Q: What are the two sequences?

A: The target, a DUF732 domain-containing protein from Mycobacterium timonense: MCGLTVAVVCAGNAHADQSSDNYVHKYGFLVCAMLDRDPVLTPQRFANIVGYIQRDGSLTEDEATTAVADSSSQWCPEHSLDVQKATSQR

The starting binder, a 79-residue minibinder: SLAEQKQRRLDEARIGFRKQVAPIADRLKGEEEAKAAKDPGMTKADVSNNAARALKKESEELPEAYLEKKSAIIAEYAN

Backbone model:
């Protein structure tokens, strides 16, 4: 039981991580399909993919970025380096 | 080793699932590209987003079958 007595929040980002994990588990393959379209992952294309996943999963931008990265590593590891690079350049 | 065997089987299941989805994804992308060729208002982002949305709808049962297969493989190596 979290001891919430004043404005102190016990759990931090636990809910956000679960939202990203749930999306990746069910729909990570959609991320791979979007990545498969073009061999070049420009910052604009990356931002579009994140924005789509954000809306599709009702995620925050940070949660959607995490979901794109986790989907690439778990479903399409051939894209994981390009996604890691795009994530670090945003 | 058993760990290497497990990982190989998990990789095969994932690759098999993606091979199953790929022709559906390709067809839907092609359909959106054809629409964009006739509509100067459609962007590349629109093509990508519309194709992803359509793919989610057409493949909605496929993730569950894959996840059941993945769980079964994991259970085979649980000891």
């Amino acid at each position: 039981m979290c001891g919430l007595t004043v404005a102190v929040v016990c759990a931090g980002n636990a809910h956000a991580d679960q939202s990203s994990d749930n999306y990746v588990h069910k729909y990570g393959f959609l991320v791979c399909a979007m990545l498969d379209r073009d061999p070049v992952l420009t910052p604009q294309r990356f931002a579009n993919i994140v924005g789509y996943i954000q809306r599709d999963g009702s995620l925050t931008e940070d949660e959607a970025t995490t979901a794109v990265a986790d989907s690439s590593s778990q479903w399409c590891p051939e894209h994981s380096l390009d996604v890691q690079k795009a994530t670090s350049q945003r | 080793s058993l760990a290497e065997q497990k990982q190989r089987r998990l990789d095969e299941a994932r690759i098999g699932f993606r091979k199953q989805v790929a022709p559906i994804a390709d067809r839907l992308k092609g359909e959106e590209e054809a629409k964009a060729a006739k509509d100067p208002g459609m962007t590349k982002a629109d093509v990508s987003n519309n194709a992803a949305r359509a793919l989610k709808k057409e493949s909605e049962e496929l993730p569950e079958a894959y996840l059941e297969k993945k769980s079964a493989i994991i259970a085979e190596y649980a000891n």

Q: What does the site look like?

A: It is mostly helical. The binder's two helices cover the target's F29, L30, M34, Y52 and W75, with charged D36, R37, D56 and E78 nearby. However plausible, all the structures and binding effects here are computed, not measured.

Q: Binder R14 touches target W75 and P77, R18 pairs with target D36 and E78, and K56 lies against target Y27 and L30 while pairing with D56. Is R14K+R18W+K56S likely to strengthen binding?

A: No, it probably weakens it greatly. No reliable pose emerges. Losing the salt bridges of both R18 and K56 may be responsible, though the replacements cannot be judged separately.

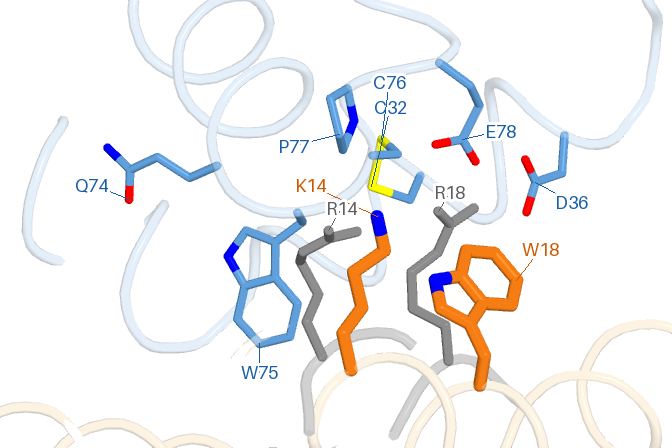
R18W and R14K laid onto the earlier pose near target D36, W75 and E78, with old side chains gray, new ones orange and target residues blue. Here and below, any dashes link polar atoms that lie close in one sampled model; some don't hold up in repeat predictions, and the text doesn't count them.

Q: Binder R14 hydrogen-bonds to the target's W75 backbone, E33 grazes target R37, and N49 hydrogen-bonds to target N48. If we make R14Q+E33L+N49D, do we lose affinity?

A: Yes, predicted affinity falls sharply. Q14 bonds to the target's Q74 backbone, L33 has no steady partner, and D49 trades the N48 bond for a salt bridge with target R55. That new pair apparently cannot offset the other changes.

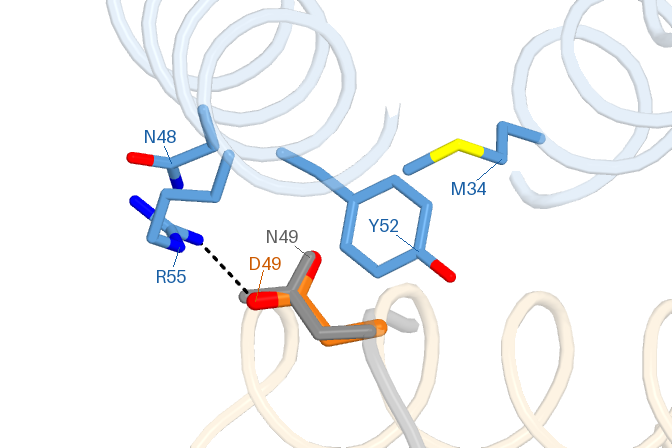
N49D beside target M34, N48, Y52 and R55.

Q: Binder S48 hydrogen-bonds to target R37, K56 pairs with target D56, and L67 rests on target H25. How does binding shift, if at all, with S48W+K56A+L67S?

A: It shifts far downward in the prediction, with no dependable placement. Alanine lacks lysine's reach and charge, but the bulky W48 or small S67 could also contribute.

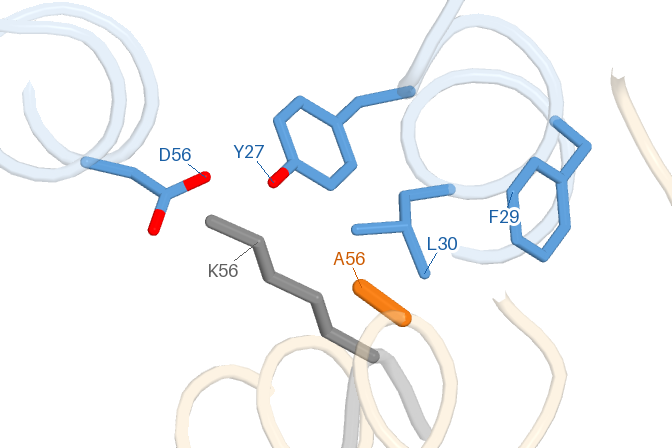
K56A beside target Y27, F29, L30 and D56.

Q: Does K56P alone, at the lysine touching target Y27, L30 and D56, make the binder bind better?

A: No, it is predicted to bind far worse, without a settled pose. Proline removes the packing and salt bridge and may also distort the second helix, so side-chain and backbone effects are entangled.

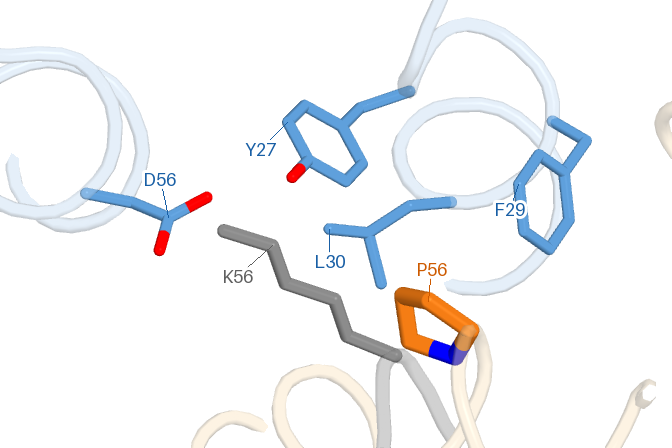
K56P beside target Y27, F29, L30 and D56.

Q: Binder Y66 rests on target W75. How would Y66H change engagement?

A: It strengthens predicted engagement and becomes the baseline. H66 makes no steady target contact here. Binder K29 gains a hydrogen bond to the target's R37 backbone, while R14 loses its bond to W75. The smaller ring may let the binder settle differently, but the contacts give no clear explanation.

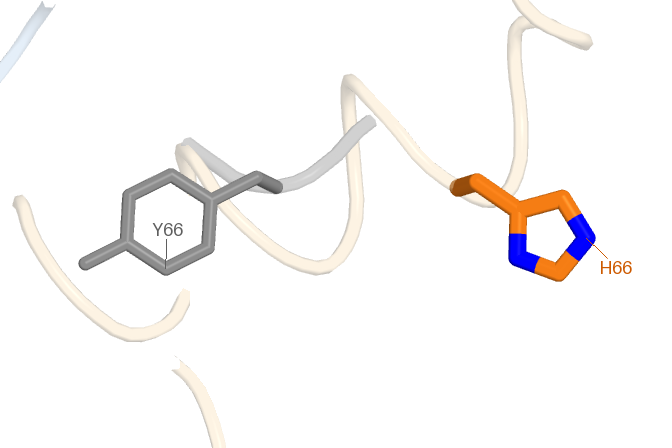
Y66H, with the old binder laid onto the new pose and no target residue close enough to draw.

Q: Binder E60 has no steady target contact. Is E60R a gain or a loss?

A: Seemingly neither; the prediction is a wash, and the baseline stays. R60 finds no partner either, which probably explains why reversing the charge matters so little.

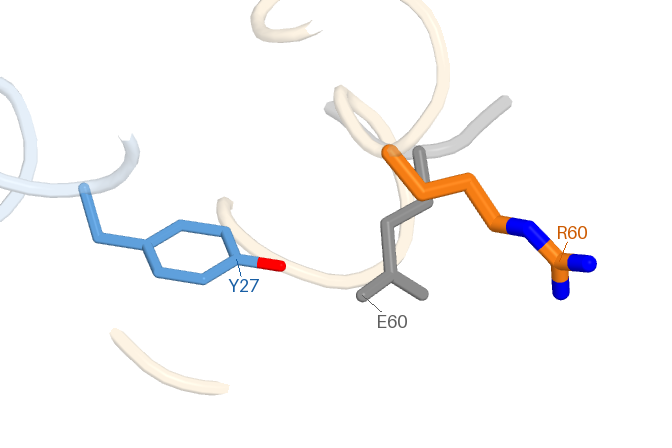
E60R near target Y27.

Q: Binder R14 lies against target Q74 and W75, A51 grazes target R37, and A52 sits on target M34 and Y52. Is R14N+A51R+A52K likely to strengthen binding?

A: No, it probably weakens it severely. The pose shifts: K52 now meets target Q74 and W75, N14 only brushes target Y27 and D56, and R51 has no steady contact. A long, charged residue may not fit where A52 sat, though it is only one of three changes.

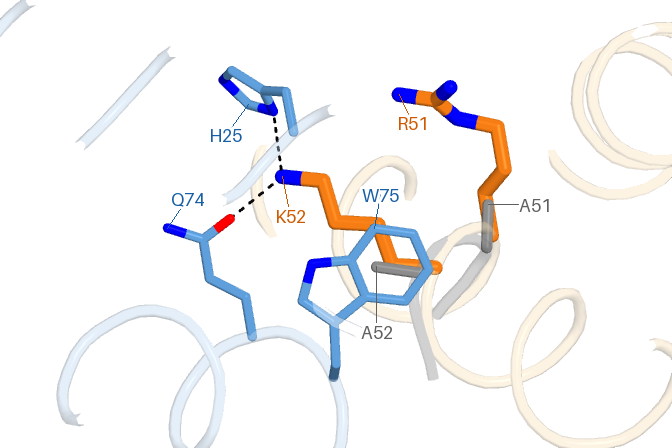
A52K and A51R near target H25, Q74 and W75, with the old binder laid onto the new pose.

Q: With binder A51 grazing target R37 and K56 touching target Y27, L30 and D56, does A51N+K56M cost affinity?

A: Yes, expected affinity drops steeply, and no trustworthy pose remains. Methionine keeps a long nonpolar chain but cannot pair with D56. This suggests the charge matters, although N51 may share the blame.

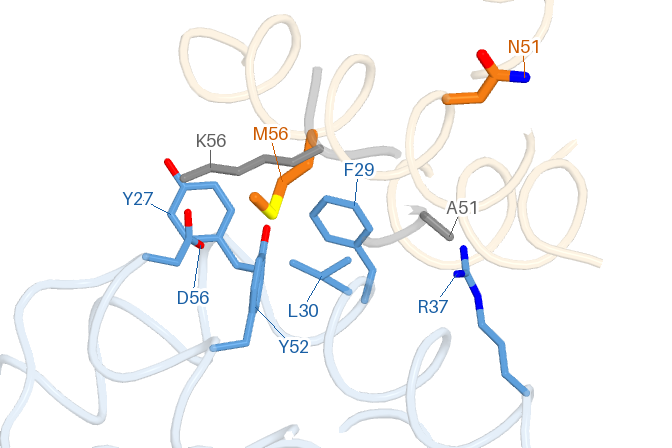
K56M and A51N near target Y27, L30, R37 and D56.

Q: Binder I74 makes no lasting target contact. How does binding shift with I74V?

A: It doesn't shift appreciably in the model, so I74 stays. Valine also remains out of contact, and trimming one carbon away from the interface is probably harmless.

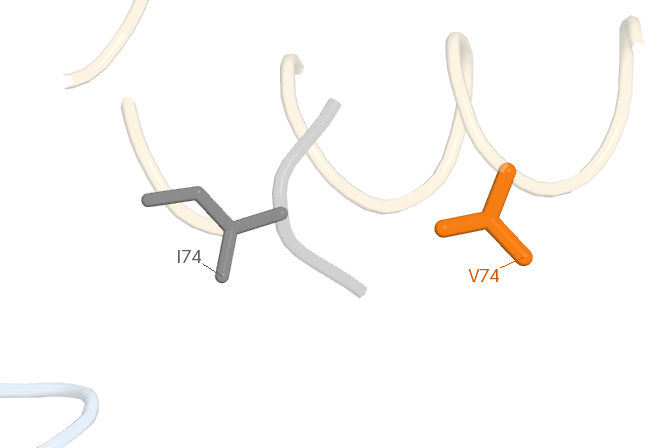
I74V, with the old binder laid onto the new pose and no target residue close enough to draw.

Q: Binder S48 now only brushes target M34, R37 and N48, and K70 brushes target H25 and W75. Does S48D+K70Q bind better?

A: Yes, predicted binding goes up, and both enter the baseline. D48 forms a salt bridge with target R37, as does binder E33, while Q70 only grazes H25. Acidic partners plausibly suit that arginine, but neither replacement is tested alone.

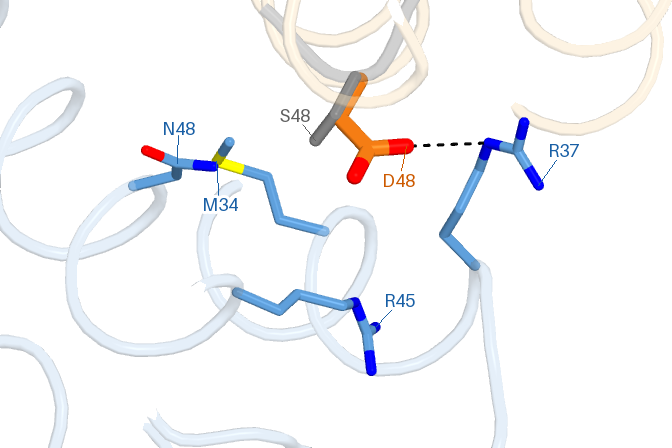
S48D beside target M34, R37, R45 and N48.

Q: Binder L55 nestles against target F29 and L30. How would L55W change engagement?

A: It greatly weakens modelled engagement, leaving the binder's position uncertain. Tryptophan is hydrophobic too, but probably too large for the space leucine fills.

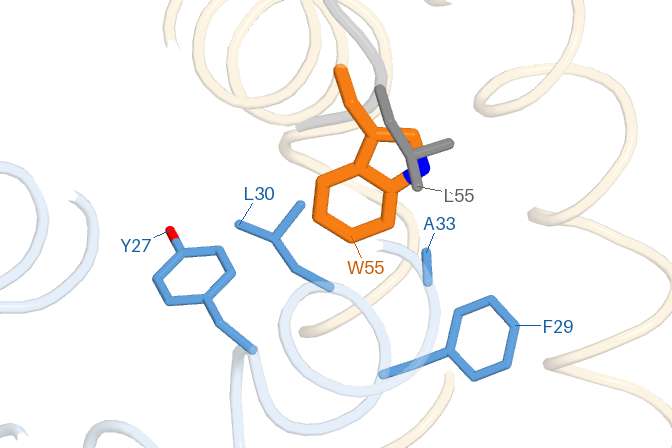
L55W beside target Y27, F29, L30 and A33.

Q: Binder D39, in the loop, has no steady target contact, and H66 now touches target W75. Is D39N+H66Y a gain or a loss?

A: Seemingly a loss, by the prediction. N39 stays out of contact and Y66 touches W75, while binder R18 and A52 lose packing on target C32 and L30, respectively. This fits the earlier preference for histidine at 66, though N39 could contribute.

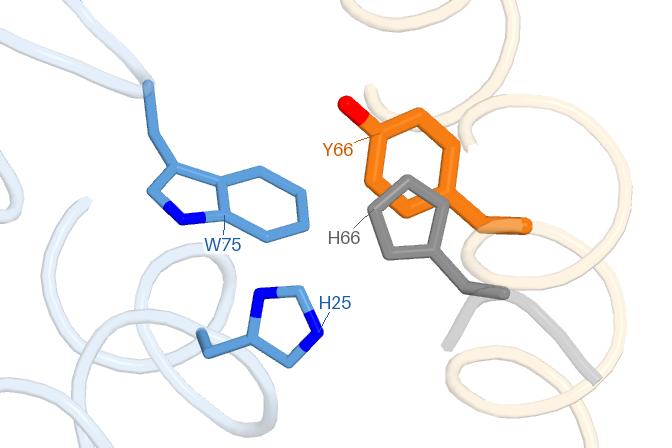
H66Y beside target H25 and W75.

Q: Binder E33 pairs with target R37, R53 hydrogen-bonds through its backbone to target Y52, and Q70 grazes target H25. Is E33D+R53I+Q70Y likely to strengthen binding?

A: No, it probably weakens it a great deal. D33 and Y70 have no steady contacts, and I53 leans on Y52 without the hydrogen bond. Aspartate may be too short to reach R37, one of several possible causes.

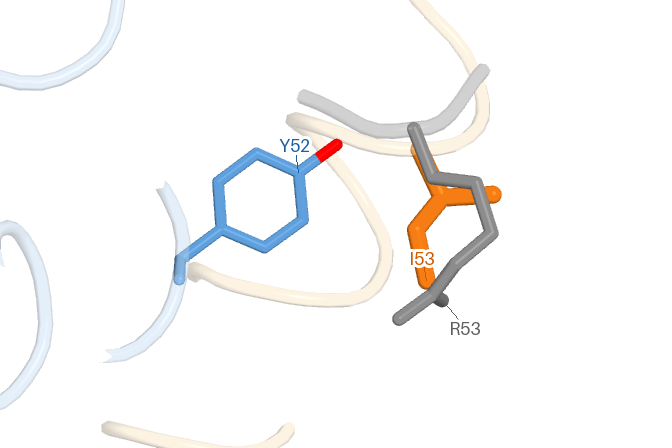
R53I beside target Y52.

Q: Binder A52 sits against target L30, M34 and Y52. If we make A52F, do we lose affinity?

A: Yes, computed affinity falls heavily. F52 keeps those neighbors and adds target I53, but binder R53 loses its bond to target Y52, and binder E64 its salt bridge with target K26. The ring probably wedges the surfaces apart despite adding contact.

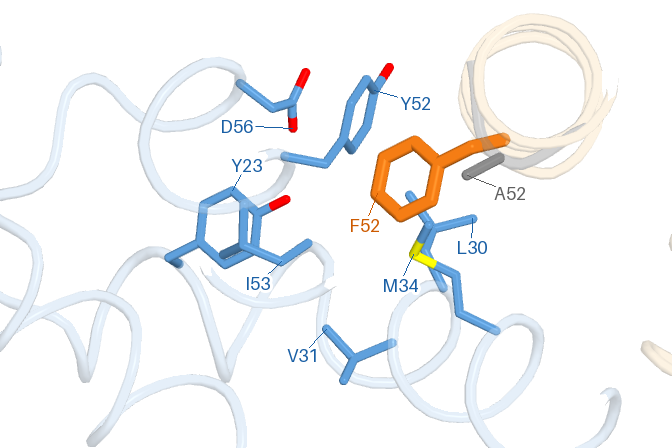
A52F among target L30, M34, Y52 and I53.

Q: Binder K29 touches target R37, D48 pairs with it, and P63 lies on target K26, Y27 and F29. How does binding shift with K29F+D48S+P63L?

A: It shifts upward in the prediction, and all three join the baseline. Binder F29 covers target A33, M34 and R37, and L63 keeps proline's neighbors. S48 gives up its salt bridge, but binder D26 gains one with R37. Replacing a positive charge beside R37 with a nonpolar ring may help, as may removing a proline from the helix; their shares are unknown.

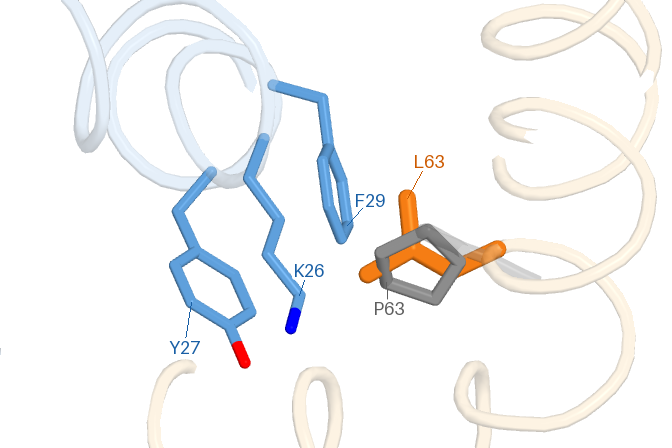
P63L beside target K26, Y27 and F29.

Q: Binder F17 touches target F29 and W75, and binder F29 covers target A33, M34 and R37. Does F17I+F29K bind better?

A: No, it is expected to bind worse, so the baseline stands. I17 keeps W75 but loses target F29. K29 hydrogen-bonds to the R37 backbone but leaves A33 and M34. Reduced hydrophobic coverage at either position could explain the loss.

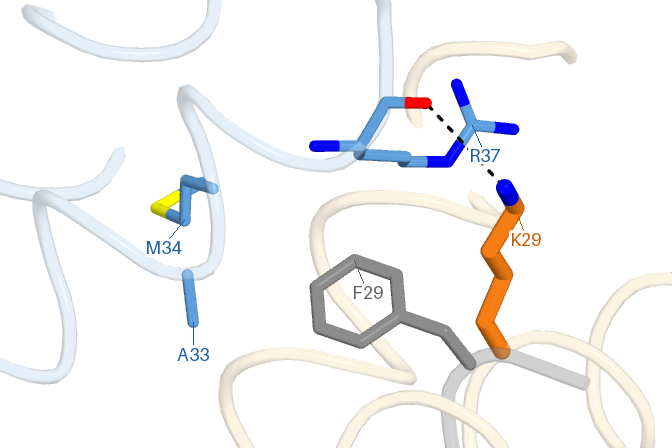
F29K beside target A33, M34 and R37.

Q: How would F17L, at that same position against target F29 and W75, change engagement?

A: It leaves predicted engagement about unchanged, and F17 stays. Leucine touches both target rings, suggesting that a nonpolar side chain reaching both suffices, aromatic or not.

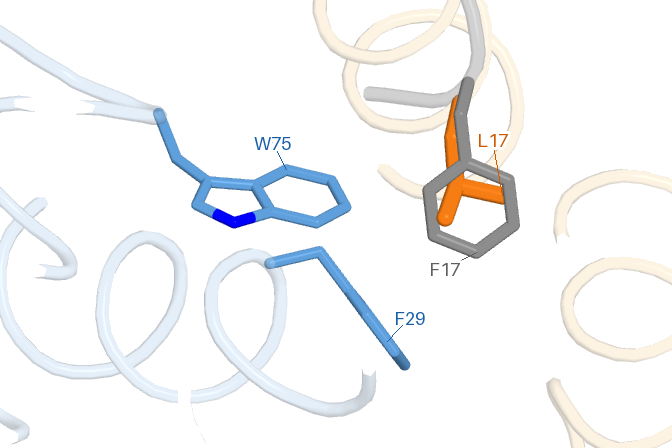
F17L beside target F29 and W75.

Q: Which design is best overall?

A: The one carrying K29F+P63L+Y66H+K70Q, with position 48 back at serine. It is predicted to bind far better than the start, and its modelled interface is confident.

Its sequence: SLAEQKQRRLDEARIGFRKQVAPIADRLFGEEEAKAAKDPGMTKADVSNNAARALKKESEELLEAHLEKQSAIIAEYAN

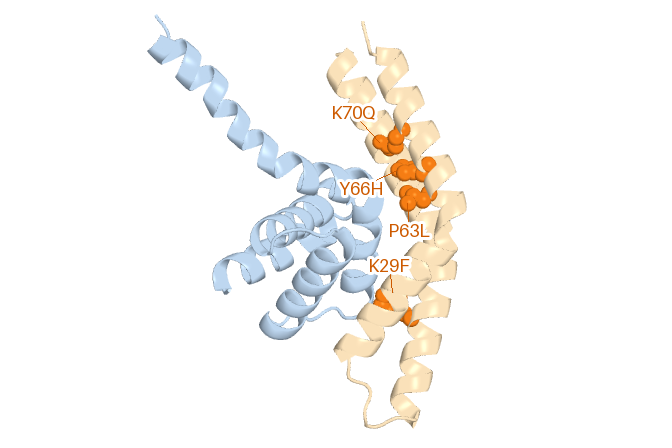
The whole final complex, target pale blue and binder pale orange, with side chains that differ from the start as orange spheres.

Q: What does this target want from a binder?

A: The predictions favor a closely fitted nonpolar center. Binder F17, V21, L55 and L63 surround target F29, with leucine also acceptable at 17. Position 52 suits alanine against target M34 and Y52, and position 29 appears to suit phenylalanine over target A33, M34 and R37. Near target W75, histidine at 66 is favored over tyrosine.

Around that center, the best model has complementary charges: binder K56 for target D56, R18 for target D36 and E78, and D26 and E33 for target R37. Binder R14, N49 and R53 add hydrogen bonds. Support for these residues comes mostly from contacts and combined replacements, so their individual importance is less certain.

The predictions disfavor large aromatics at 52 and 55, and every design replacing K56, including proline alone, fares far worse. The replacements at noncontacting 60 and 74 offer no predicted gain.